Reading a nanobody interface, mutation by mutation

The target is a pyridoxamine 5'-phosphate oxidase-like domain-containing protein from Bacteroides reticulotermitis.

Target sequence: MDSKKIFEKVMKESTQIALASLSTSDEVMKPNVRLMCFYYDFTTKKIYFCTFQNSPKMAEFEKNERVAFTTCPIEEHLAVRVEDAIIQRSSKSAMEVLEEISKKISMFDDIKSGDISNIIPYEISFDKIHLHAEHNYVVDLENS

Starting nanobody: EVQLVESGGGLVQAGGSLRLSCVASGISLSDSFMAWYRQPPGNERDWVATIGDGYISYADSVKGRFTVSRDNAKNTLYLQMNSLEPEDTATYYCWDYDVAIWGQGTLVTVSS

Folding the sequences together gives this model.
Amino acid sequence: MDSKKIFEKVMKESTQIALASLSTSDEVMKPNVRLMCFYYDFTTKKIYFCTFQNSPKMAEFEKNERVAFTTCPIEEHLAVRVEDAIIQRSSKSAMEVLEEISKKISMFDDIKSGDISNIIPYEISFDKIHLHAEHNYVVDLENS
Amino acid sequence: EVQLVESGGGLVQAGGSLRLSCVASGISLSDSFMAWYRQPPGNERDWVATIGDGYISYADSVKGRFTVSRDNAKNTLYLQMNSLEPEDTATYYCWDYDVAIWGQGTLVTVSS
Repeated sequence: MDSKKIFEKVMKESTQIALASLSTSDEVMKPNVRLMCFYYDFTTKKIYFCTFQNSPKMAEFEKNERVAFTTCPIEEHLAVRVEDAIIQRSSKSAMEVLEEISKKISMFDDIKSGDISNIIPYEISFDKIHLHAEHNYVVDLENS
Repeated sequence: EVQLVESGGGLVQAGGSLRLSCVASGISLSDSFMAWYRQPPGNERDWVATIGDGYISYADSVKGRFTVSRDNAKNTLYLQMNSLEPEDTATYYCWDYDVAIWGQGTLVTVSS
């Protein structure tokens, strides 16, 4: 089974990631995790999502760029896990990102209809992924 | 467990008002876009309103009559519905955009 084809299938079909970040409370650094709807751009090889200005998760991303994630499984078992990724504000517009997510989750069309000036797009960069399938794979995306 | 539980539905005369509540557990509403949808009997779910911090949008059919709001301390999303019409009869659902889940719904019946 071609691991790159399985990776592409997961990133195309999965709609959510469980995104782990670091939060700081009283100088104690703690992991935090939540589901996010996303899309993957096969040209840029990045994950994109939006949040709103002043959301608690935004403060975490702005303070520490190191994140990790797993996609929610498709077909009961197929998933992509990334242990070491970098999150930053995206150069794409919020409208661009919402448009692409809405192709997977139509409810996002409704967000686009309002004033999106406080919606902030983010991107996640990564090179190495762990593919969970019938067999587990490690894939280096730079040499694909 | 992550849950959204709607309440406040009931029977109301045309021109009346109701306030719906959606209580979230297992997630923080302050961290999410949230929405109200409604499903009229025998029809598809229709979008009603969406809220995030600094963001509110309404479907044309409810603008000026419905107001979405939230109380982060109570982790509760609200829909204030005024000037109700028989066409507003539906089961009303809340939706969380991050977790991608629905509540179980609360029925609103508007009699003429």

The target's site combines hydrophobic residues (F52, I105, M107, F108, I111, I119) with charged K57 and D110, polar Q16 and S113, and a loop at G114 and D115. The nanobody meets it with its three binding loops, CDR1 to CDR3, and part of its framework. Numbering is sequential along each chain and follows no antibody scheme.

Nothing here is measured; all structures and effects on binding are computed predictions. Each variant is built on the best design so far, called the reference, and compared with it. Mutations are always in the nanobody, and target residues are identified as such.

Problem. D53W replaces a CDR2 aspartate that rests against target F52. Would this variant outcompete the reference?

Solution. Plausibly not; they look evenly matched in the prediction, so the starting design stays. The tryptophan reaches target S55 and P56 as well as F52, but nanobody Y55 loses a hydrogen bond to the target G114 backbone. Gains and losses may cancel.

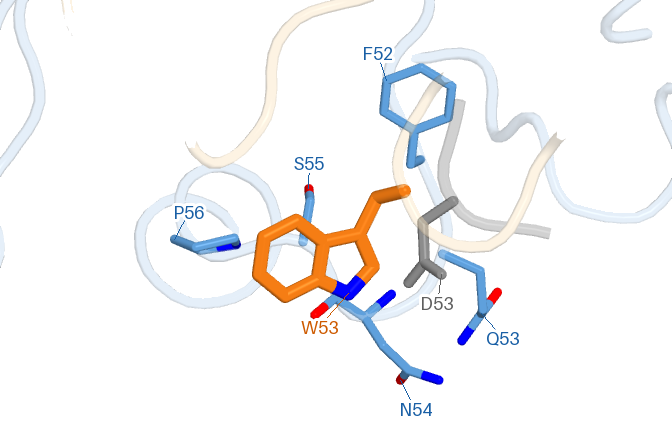
D53W beside target F52, S55 and P56, with the old side chain gray, the new one orange and target residues blue. The close-ups each come from a single predicted structure, whose polar contacts are dashed; the text goes by what most predictions agree on, which may be fewer bonds.

Problem. Y97 in CDR3 lies against target M107, F108 and I111. Is binding impaired by Y97I?

Solution. Yes, predicted binding is severely impaired, and the mutation is dropped. No reliable bound arrangement emerges. Isoleucine is hydrophobic, but perhaps cannot cover this patch as a broad aromatic ring does.

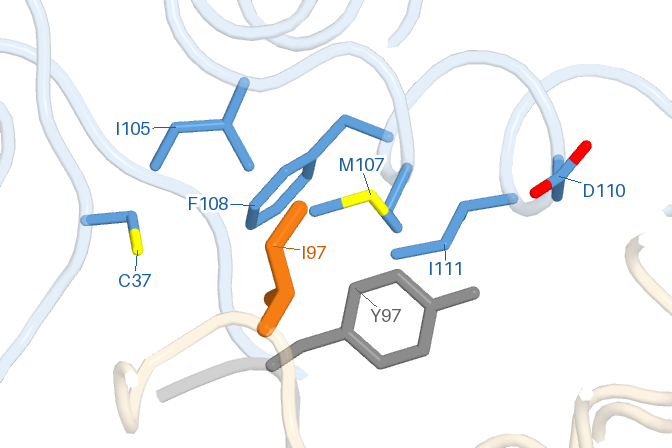
Y97I laid onto the earlier design's pose, near target M107, F108 and I111.

Problem. D53M+Y97I changes both the aspartate beside target F52 and the tyrosine on target M107, F108 and I111. How would you describe its impact on binding?

Solution. Strongly negative, most likely, and the reference stands. Again the nanobody cannot be placed with confidence. Y97I could account for the loss, and methionine offers no evident rescue.

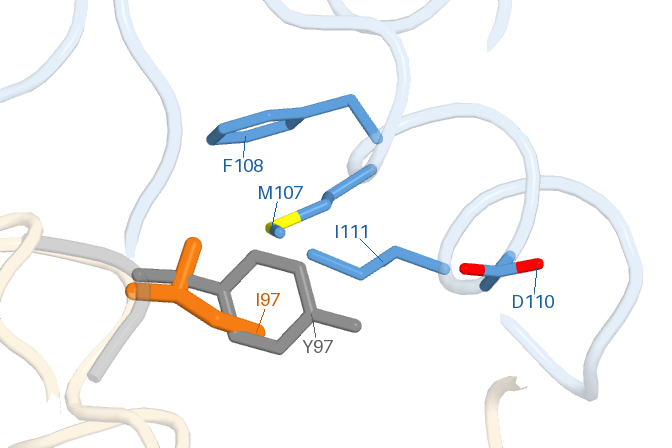
Y97I with target M107, F108, D110 and I111.

Problem. S30 in CDR1 grazes target F52 and P56, while S57 in CDR2 hydrogen-bonds to target S113. Would S30D+S57N outcompete the reference?

Solution. Yes, it is predicted to, and it becomes the reference. D30 remains peripheral, while N57 keeps the hydrogen bond and adds contact with target G114, although nanobody Y55 loses its bond to that glycine. Asparagine's longer reach may help, but neither mutation is tested alone.

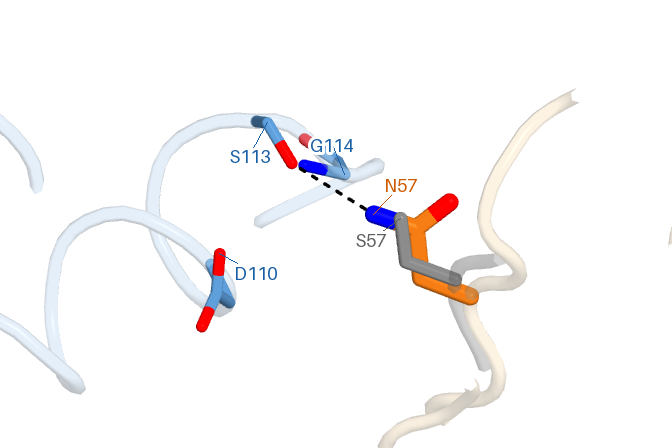
S57N with target D110, S113 and G114.

Problem. T50 in CDR2 only brushes target D110 and I111. Is binding impaired by T50S?

Solution. No, predicted binding is preserved, and the reference is unchanged. Serine still brushes target D110, so the missing methyl group probably contributes little.

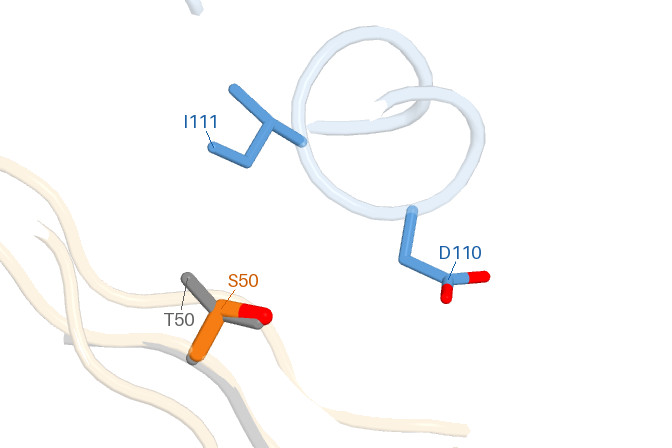
T50S beside target D110 and I111.

Problem. D31 in CDR1 touches target P56 and holds target K57 through a salt bridge and hydrogen bonds. Y55 in CDR2 bonds to the target backbone at D110 and I111 and lies against target I111, G114, D115 and I119. What impact does D31R+Y55I have?

Solution. A strongly negative one, most likely, and the pair is discarded. No dependable pose is found. Arginine may repel the lysine, and isoleucine lacks tyrosine's ring and hydroxyl, but their effects cannot be separated.

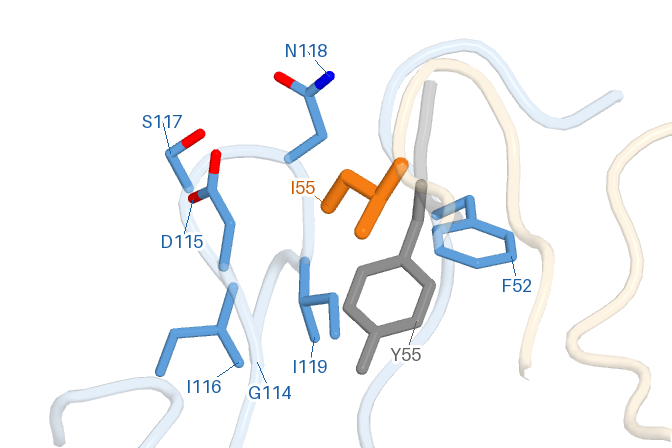
Y55I with target F52, G114, D115 and I119.

Problem. F33 in CDR1 nestles among target T51, F52, I111 and I119. Would F33S outcompete the reference?

Solution. No, it is expected to lose by a wide margin, so F33 stays. Serine retains only target F52, while nanobody Y55 and N57 lose contact with target I119 and G114, respectively. A small polar group probably leaves this hydrophobic space unfilled.

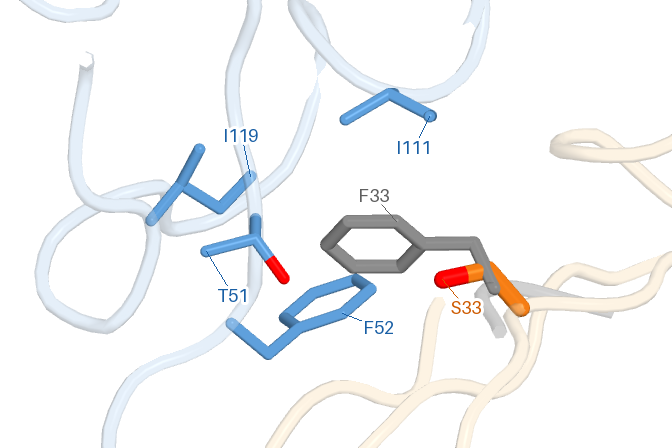
F33S among target T51, F52, I111 and I119.

Problem. A100 in CDR3 scarcely reaches target Q16. Is binding impaired by A100L?

Solution. Not at all; predicted binding is enhanced, and A100L joins the reference. Leucine settles against target Q16, C37 and I105. Covering this largely nonpolar patch apparently outweighs a lost contact between nanobody D98 and target M36.

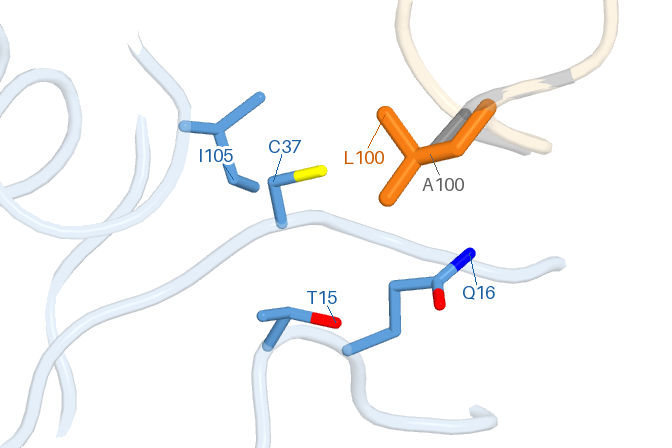
A100L with target Q16, C37 and I105.

Problem. S32 in CDR1 makes only glancing contact with target F52. How would you describe the impact of S32T?

Solution. Negligible, most likely, so it is not kept. Threonine stays just as marginal, and nanobody F33 loses contact with target T51. The added methyl seems to find nothing useful to cover.

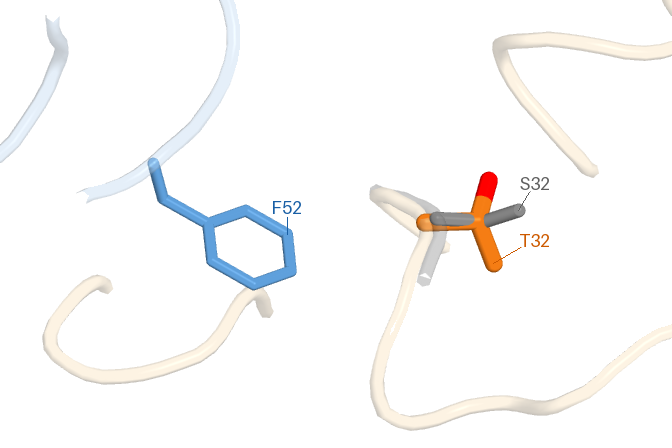
S32T beside target F52.

Problem. F33G+N57R removes the ring lying on target T51, F52, I111 and I119. It also replaces an asparagine that touches target G114 and bonds to target S113 and the D110 backbone. Would this variant outcompete the reference?

Solution. No, it is predicted to lose and is set aside. Glycine hardly reaches target F52. Arginine keeps the asparagine's contacts, but nanobody Y55 loses its bond to target D110 and its packing against target I111. Either mutation could be responsible.

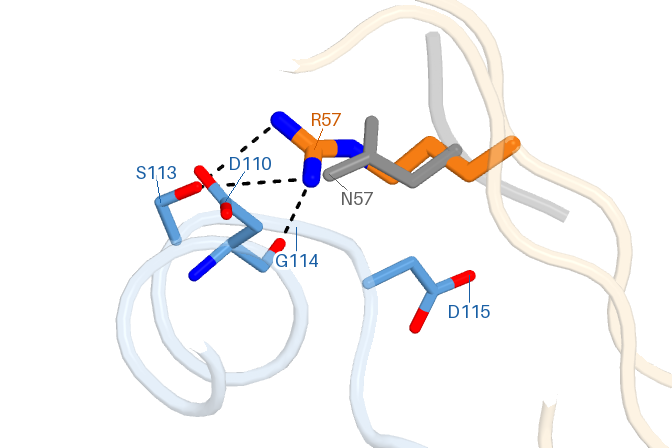
N57R with target D110, S113, G114 and D115.

Problem. N57R now comes alone, replacing the same contact with target D110, S113 and G114. Is binding impaired?

Solution. Yes, predicted binding is severely impaired, and N57 stays. Arginine has the same partners, yet nanobody Y55 loses its bond to target D110 and its contact with target G114, and nanobody F33 parts from target T51. The bulkier side chain may disturb its neighbors. The contacts do not explain why the loss is larger without F33G.

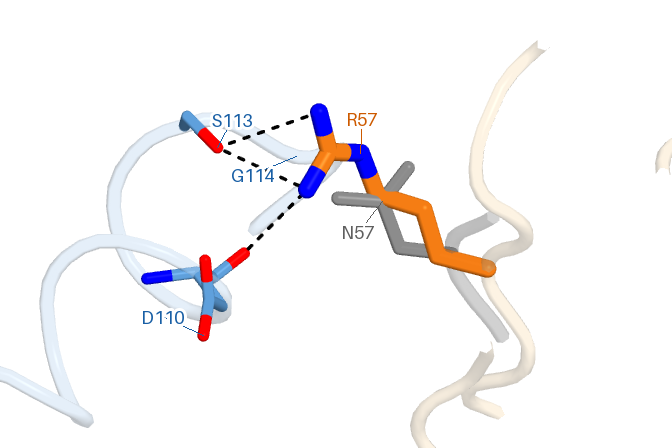
N57R beside target D110, S113 and G114.

Problem. D98 in CDR3 forms a salt bridge with target K57 and bonds through its backbone to target Q16. What is the impact of D98E?

Solution. Negligible, most likely, and the reference holds. Glutamate keeps the backbone bond but trades the salt bridge for contact with target M36 and a hydrogen bond to the target C37 backbone, apparently an even exchange.

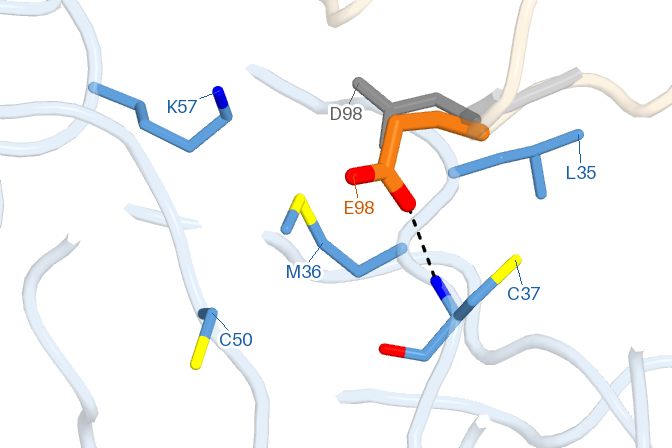
D98E with target M36, C37 and K57.

Problem. D53G removes the side chain resting on target F52. Would this variant outcompete the reference?

Solution. Yes, it is expected to, and it becomes the reference. Glycine only skims target F52, and nanobody G54 loses a backbone bond to target N118, but nanobody D30 and D98 now meet target P56 and M36, respectively. Since tryptophan also removes the charge, without benefit, glycine's backbone freedom may be what helps.

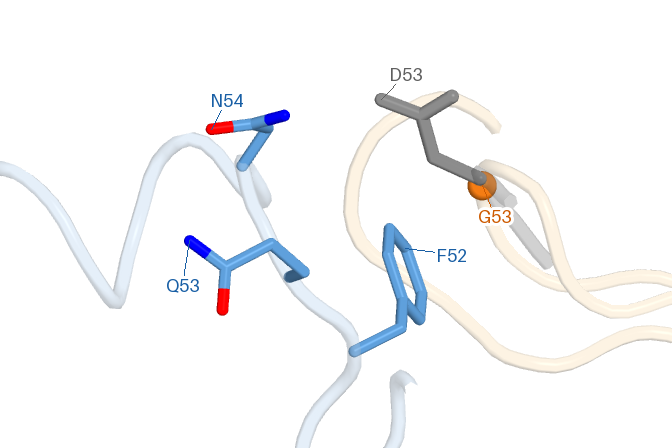
D53G near target F52, Q53 and N54.

Problem. D30 now leans on target P56. Is binding impaired by D30G?

Solution. No, computed binding is preserved, and without a gain D30 stays. Glycine just grazes target F52 and P56, and nanobody V99 loses contact with target L35. This side chain seems dispensable, hinting that S57N drives the earlier paired gain.

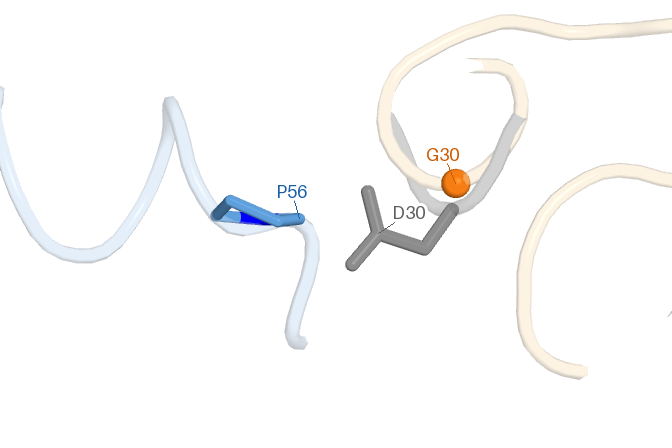
D30G beside target P56.

Problem. Y55 bonds to the target backbone at D110 and I111 and covers target I111, G114, D115 and I119. Y97 lies on target M107, F108 and I111 and now bonds to target D110. How would you describe the impact of Y55L+Y97S?

Solution. Negative, most likely, so both tyrosines stay. Leucine touches target D115 and N118, while serine makes only faint contacts. Nanobody D31 loses its salt bridge, and N57 switches its hydrogen bonding to the target D115 backbone. The interface probably shifts, though neither mutation can be blamed alone.

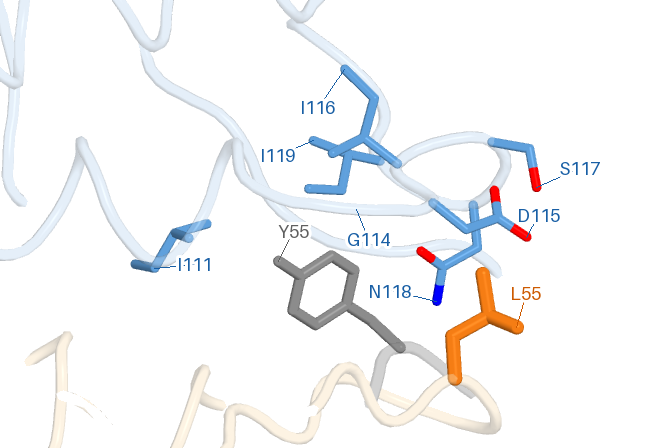
Y55L with target I111, G114, D115, N118 and I119.

Problem. D31H replaces the aspartate that touches target P56 and forms a salt bridge and hydrogen bonds with target K57. Would this variant outcompete the reference?

Solution. No, it is predicted to lose, and D31 remains. Histidine touches both residues and keeps the bond made by its own backbone, but loses the salt bridge and the bond to the lysine's backbone. The carboxylate likely supplies both charge pairing and a well-placed acceptor.

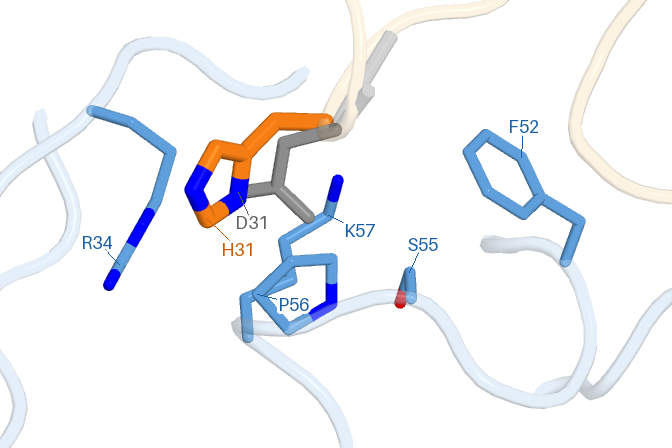
D31H with target R34, P56 and K57.

Problem. D30T+Y55R changes the aspartate on target P56 and the tyrosine engaging target D110, I111, G114, D115 and I119. Is binding impaired?

Solution. Yes, modelled binding is impaired, and the pair is dropped. Threonine makes little contact. Arginine forms a salt bridge with target D115, bonds to target S117 and touches target N118, but the tyrosine's hydrogen bonds vanish, as do those from nanobody N57 and Y97 to target D110. Since position 30 tolerates glycine, Y55R is the likelier cause, though it is not isolated.

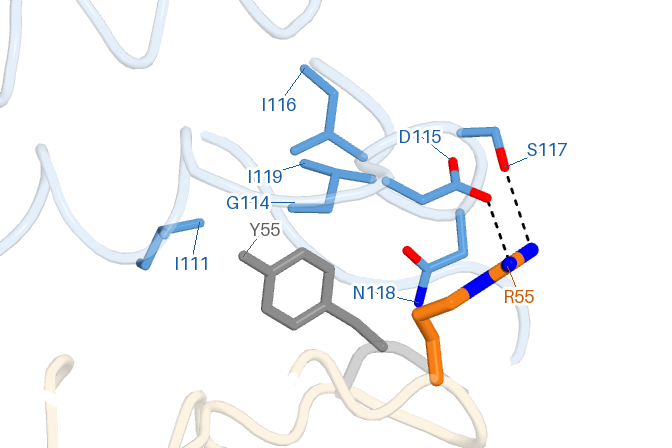
Y55R with target I111, D115, S117 and N118.

The best design overall carries S30D+D53G+S57N+A100L and is predicted to bind far better than the start.

Final sequence: EVQLVESGGGLVQAGGSLRLSCVASGISLDDSFMAWYRQPPGNERDWVATIGGGYINYADSVKGRFTVSRDNAKNTLYLQMNSLEPEDTATYYCWDYDVLIWGQGTLVTVSS

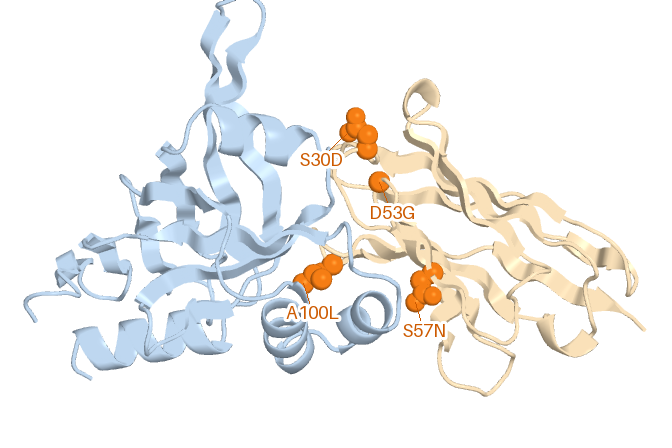
The final complex, with the target pale blue, the nanobody pale orange and side chains that differ from the start as orange spheres.

The predictions favor a binder with an aromatic core: F33 against target F52, I111 and I119, and Y97 across target M107, F108 and I111. They also appear to favor Y55 for its packing and its bonds to the target backbone, although that evidence comes only from paired mutations. Nanobody Y37, W47 and W95 add contacts around target M107 and D110, but are untested.

Around this core, the predictions favor aspartate at 31 to pair with target K57, a compact polar residue such as asparagine at 57 beside target S113, leucine at 100 to reach target C37 and I105, and glycine at 53. Nanobody positions 30, 32, 50 and 98 tolerate the single mutations tried. The changes to avoid, by these predictions, are replacing the core aromatics, removing the acid at 31 and placing arginine at 57, where keeping the same partners is not enough to preserve computed binding.